# An antibody meets an anti-sigma factor antagonist, swap by swap

The starting design is an antibody Fv whose heavy chain (HC) and light chain (LC) sit against a largely helical face of an anti-sigma factor antagonist from Micromonosporaceae. All structures here are computational predictions, and every effect is calculated from the modelled interface, not measured.

The target: MHEIRVSSPEAGHCVIEASGELDMTATGELSTAVRAVDRQQATWIVVDLEAVTLIDSSAVKELVDAHHAAAGQGQILIVRNPRPIVARVLRVTGVAPLLGIAPQDHTGTVYGGRPDNGNHG

The starting design: VH: EVQLVQSGAEVKKPGASVKVSCKASGYTFTSYNLHWVRQAPGQGLEWIGGILLMFDVAIYRRKFQGRVTMTADTSTSTVYMELSSLRSEDTAVYYCARDDETYLDYWGQGTLVTVSS VL: DVQVTQSPSSLSASVGDRVTITCRSSQSLLYADDDYGVSWYLHKPGKAPQLLIYEASNRASGVPDRFSGSGSGTDFTLTISSLQPEDFATYYCMQDFQLPYTFGQGTKVEIK

Numbering runs sequentially along each chain and follows no antibody scheme. Binder residues carry an HC or LC tag, and untagged residues belong to the target.

On one side of the interface, HC Phe55, HC Val57 and HC Ile59 cover a mostly nonpolar patch that includes Val60, Val64, Val95 and Leu98. On the other, HC Glu101, LC Asp33, LC Asp35 and LC Glu55 gather around the target's Arg91. HC Asn33 hydrogen-bonds to the backbone of Thr93, and CDR-L3 lies along Pro97 and its neighbours. Each mutant is built from and compared with the best design so far, called the reference.

## The valine patch and the arginines

What happens with HC Phe55→Glu / LC Glu55→Asp? The phenylalanine rests against Val60, Lys61, Val64 and Val95, and the glutamate forms a salt bridge with Arg91. Predicted binding is greatly reduced, and the mutant cannot be placed reliably on the target. A charge among valines is probably costly, and a shorter acid may struggle to reach Arg91, but the two effects cannot be separated.

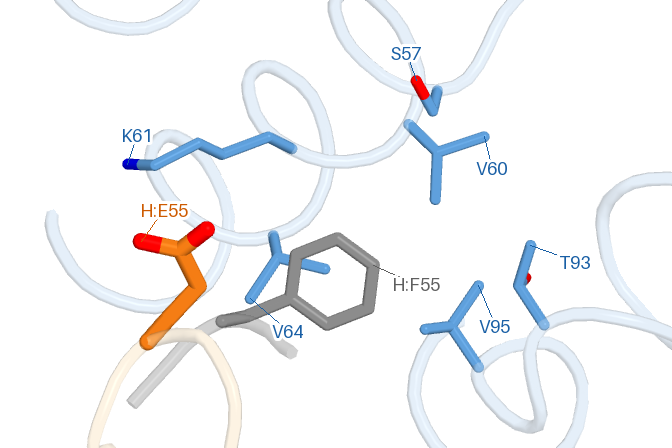
HC Phe55→Glu is overlaid on the reference pose near Val60, Lys61, Val64 and Val95, with the old side chain in gray, the new one in orange and target residues in blue. The close-ups each come from a single predicted structure, whose polar contacts are dashed; the text counts only contacts that most of the models share.

How about HC Phe55→Leu / LC Phe97→Trp? The first ring covers the valine patch, and the second lies against Ile101 and Ala102. Predicted affinity falls steeply, with no dependable binding arrangement. Both swaps stay hydrophobic, so shape may be the issue: leucine could underfill its site, tryptophan could crowd its own, or both.

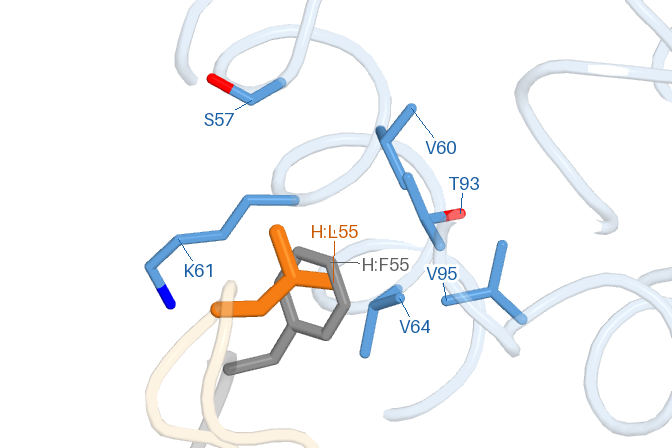
HC Phe55→Leu is shown with Val60, Lys61, Val64 and Val95.

What does LC Glu55→Trp do alone, replacing an acid that pairs with Arg91? The calculation strongly disfavors it and leaves the docking uncertain. The likely cost is the lost salt bridge, the bulk of an indole beside the arginine, or both.

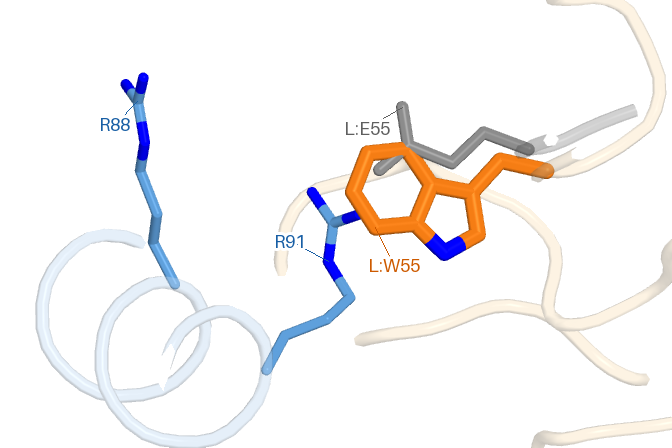
LC Glu55→Trp appears beside Arg88 and Arg91.

What comes of LC Asp33→Glu / LC Asp35→Glu / LC Leu99→Ala? Both aspartates pair with Arg91, and LC Asp33 also touches Pro84 and Arg88. The leucine sits against Pro97 and Leu98, its backbone hydrogen-bonded to that of Pro97. The predicted effect is sharply negative, and there is no trustworthy complex to inspect. Alanine gives up nonpolar surface and longer acids may shift the charge pairing, though no single swap can be blamed.

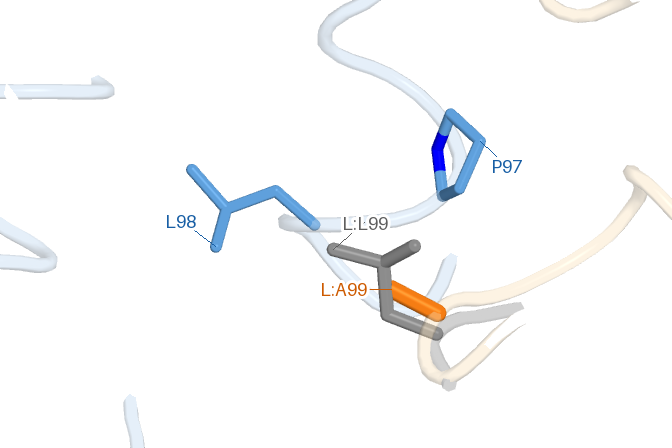
LC Leu99→Ala is overlaid on the reference pose next to Pro97 and Leu98.

And HC Glu101→Val? This CDR-H3 glutamate forms salt bridges with Arg88 and Arg91 while leaning on Val92. The swap is predicted to diminish binding severely, and the antibody's position becomes unclear. Valine cannot pair with an arginine, which suggests that the negative charge matters here.

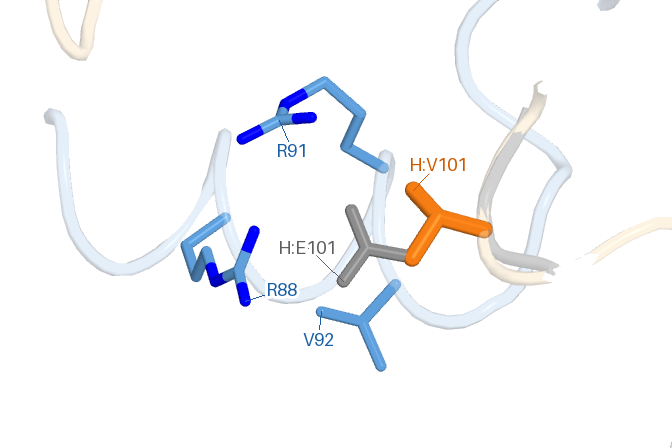
HC Glu101→Val is laid onto the reference pose with Arg88, Arg91 and Val92.

What if two amides go in, with HC Phe55→Gln / LC Glu55→Gln? The old residues contact the valine patch and Arg91, respectively. Predicted binding is heavily reduced, without a convincing pose. Glutamine is probably too polar for the first site and lacks the charge for the second, and either could account for the result.

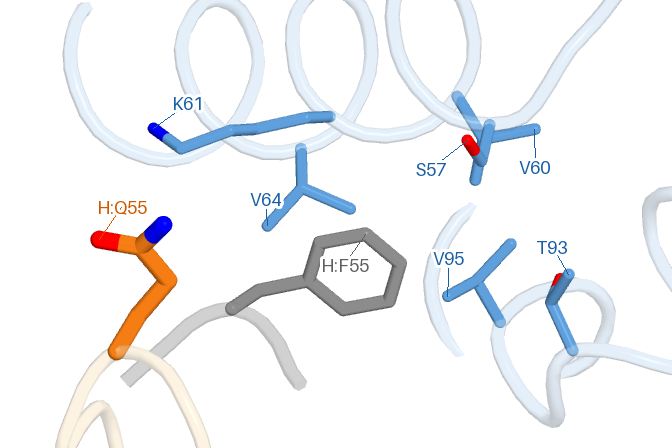
HC Phe55→Gln is superimposed on the reference pose near Val60, Lys61, Val64 and Val95.

## Around the valine patch

How does HC Val57→Ala fare, trimming a side chain that rests on Val64? Predicted binding is essentially unchanged, and the starting design stays the reference. Alanine only grazes Val64 and His68, while HC Phe55 picks up Thr93 and HC Gln65 meets Asn119. The valine may contribute little, or those gains may offset its loss.

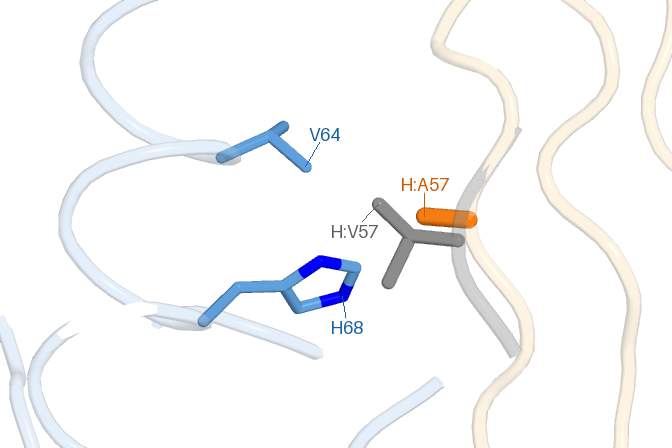
HC Val57→Ala is shown with Val64 and His68.

What about HC Asn33→Leu, where the asparagine hydrogen-bonds to the backbone of Thr93? Predicted affinity falls a long way, and no reliable placement emerges. Leucine is similar in size but cannot make that bond, so it probably leaves a polar backbone group without a partner.

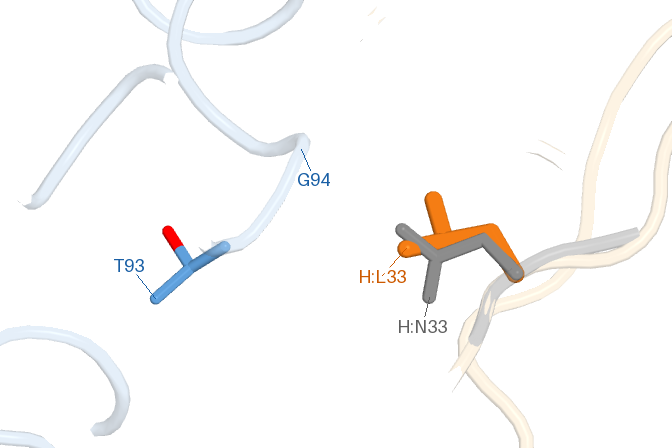
HC Asn33→Leu is overlaid on the reference pose beside Thr93 and Gly94.

## The light chain loops and CDR-H3

What follows from LC Phe97→Leu, at the ring lying on Ile101 and Ala102? Predicted binding is improved, and this mutant becomes the reference. The leucine merely brushes Ala96 and Pro97, and the antibody shifts on the target. Those faint contacts do not explain the gain; perhaps removing the ring lets the wider interface settle differently.

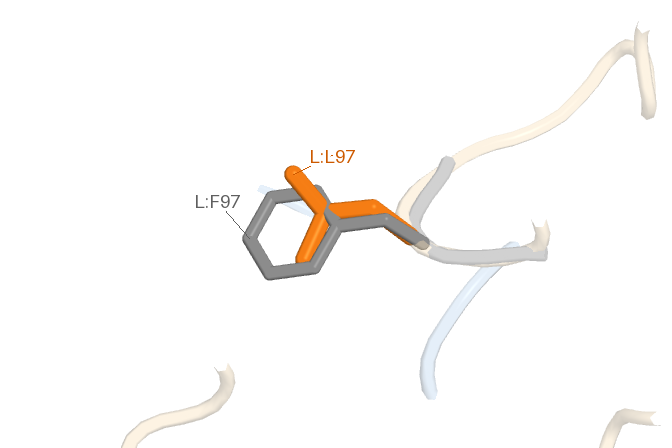
LC Phe97→Leu is shown with the previous binder laid onto the new pose and no target residue near enough to draw.

Where does HC Glu101→Asp / LC Ala32→Phe lead? The glutamate pairs with Arg88 and Arg91 and touches Val92, while the alanine only skims Pro82, Pro84 and Ala87. The calculation favors the pair, and both swaps carry forward.

The aspartate keeps the Arg88 salt bridge and lies against Arg91 and Val92, and the new ring reaches Pro82 and Ile101. Elsewhere, HC Trp47 and HC Ile59 meet Thr109 and LC Gln27 hydrogen-bonds to Gln104, while LC Asp33 and LC Asp35 lose some packing. The ring's added nonpolar contact is a plausible benefit, although this mutant does not isolate it.

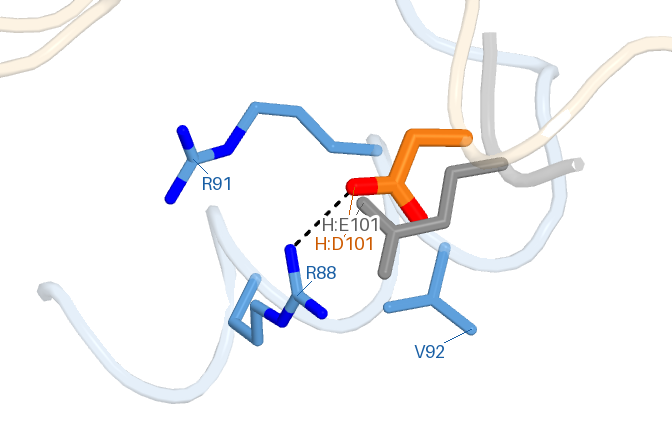
HC Glu101→Asp appears with Arg88, Arg91 and Val92.

What does LC Gly37→Met do at a position with no lasting target contact? It is predicted to boost binding and joins the reference. Methionine lies against Arg91, HC Asp101 gains a salt bridge to that arginine, and LC Tyr31 touches Ala87 and hydrogen-bonds to its backbone. HC Asp101 loses Val92, and LC Gln27 releases Gln104. The flexible methionine may support the arginine's hydrocarbon stem, steadying its charged tip among the acids.

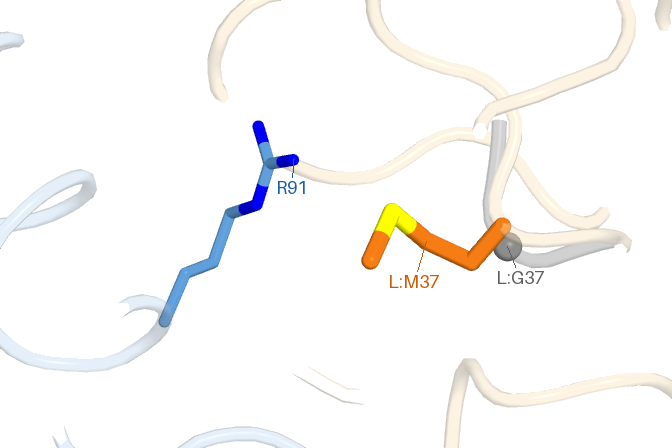
LC Gly37→Met is shown next to Arg91.

How does HC Ser31→Asp / HC Asp105→Ala / LC Asp35→Glu compare? Neither heavy chain residue consistently touches the target, whereas LC Asp35 forms a salt bridge with Arg91. The predicted effect is positive, and all three swaps are kept.

The heavy chain positions still make no steady contact, and LC Glu35 only grazes Arg91. Meanwhile, HC Asp101 regains Val92 and HC Thr102 settles against Arg91. The swapped residues' contacts offer no clear explanation, though an indirect adjustment of CDR-H3 is possible.

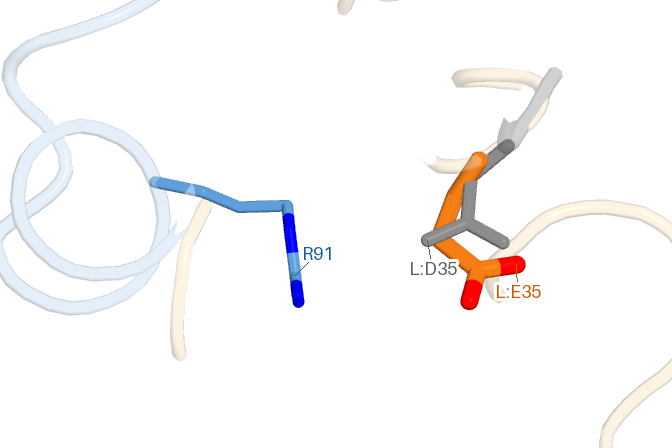
LC Asp35→Glu appears beside Arg91.

What is the effect of HC Asp101→Glu / LC Leu99→Val? The aspartate now pairs with Arg91 and touches Val92, and the leucine retains its contacts with Pro97 and Leu98. Predicted affinity falls, so the reference stands.

Glutamate bridges both Arg88 and Arg91, and valine keeps the leucine's contacts, backbone bond included, while adding Thr109. However, HC Arg62 loses its hydrogen bonds to Thr107 and the backbone of Thr109. Local gains may come at the expense of the fit farther away, and either swap could be responsible.

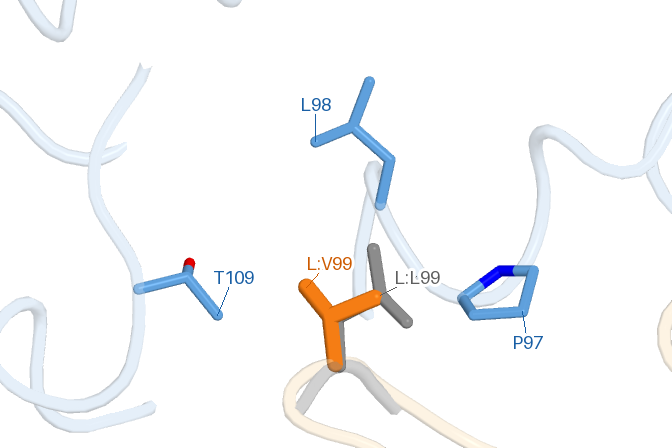
LC Leu99→Val is shown with Pro97, Leu98 and Thr109.

What about LC Phe32→Leu, where the ring now spans Val79, Arg80, Pro82 and Ile101? Predicted binding is reduced, and the swap is dropped. Leucine holds only Pro82 and Ile101. The HC Arg62 bond to Thr107, the HC Asp101 salt bridge to Arg91 and the LC Leu97 contact with Ile101 also disappear. The broad ring probably covers this surface more fully and helps position the rest of the antibody.

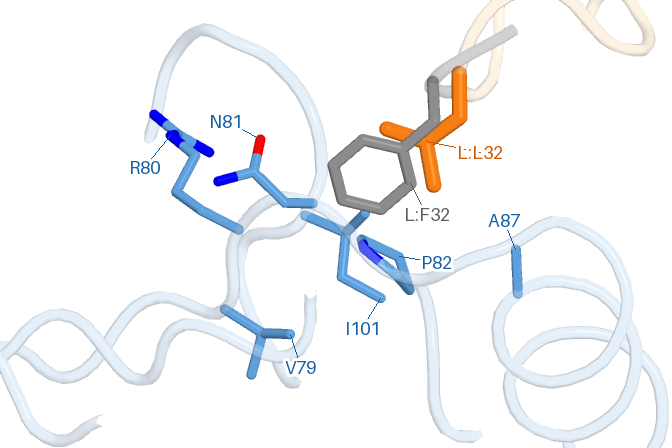
LC Phe32→Leu appears with Val79, Arg80, Pro82 and Ile101.

## The whole interface

The best design overall carries HC Ser31→Asp / HC Glu101→Asp / HC Asp105→Ala / LC Ala32→Phe / LC Asp35→Glu / LC Gly37→Met / LC Phe97→Leu. Its predicted binding is greatly improved over the start, and its interface is modelled with confidence.

The final design: VH: EVQLVQSGAEVKKPGASVKVSCKASGYTFTDYNLHWVRQAPGQGLEWIGGILLMFDVAIYRRKFQGRVTMTADTSTSTVYMELSSLRSEDTAVYYCARDDDTYLAYWGQGTLVTVSS VL: DVQVTQSPSSLSASVGDRVTITCRSSQSLLYFDDEYMVSWYLHKPGKAPQLLIYEASNRASGVPDRFSGSGSGTDFTLTISSLQPEDFATYYCMQDLQLPYTFGQGTKVEIK

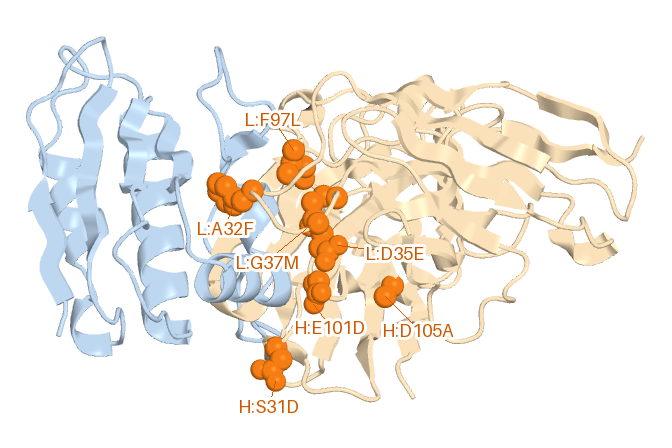
The final complex has the target in pale blue and the binder in pale orange, with side chains that differ from the start as orange spheres.

The predictions favor a binder that surrounds Arg91 with both charge and packing. In the final model, HC Asp101, LC Asp34 and LC Glu55 supply salt bridges, while LC Met37, LC Tyr31 and HC Thr102 flank the side chain. They also favor a hydrogen-bonding side chain at HC 33, phenylalanine over leucine at LC 32, and leucine over phenylalanine at LC 97.

HC Phe55 on the valine patch and LC Leu99 on Pro97 and Leu98 look worth keeping, although both are only ever changed alongside other residues. HC 57 tolerates alanine. CDR-H2 and nearby framework residues, including HC Arg62, also hold the target's stretch from Thr107 to Asn117, with hydrogen bonds along its backbone.

The calculations argue against trading the acids at HC 101 and LC 55, or the amide at HC 33, for hydrophobic side chains. More tentatively, they disfavor polar residues on the valine patch and smaller side chains at LC 99.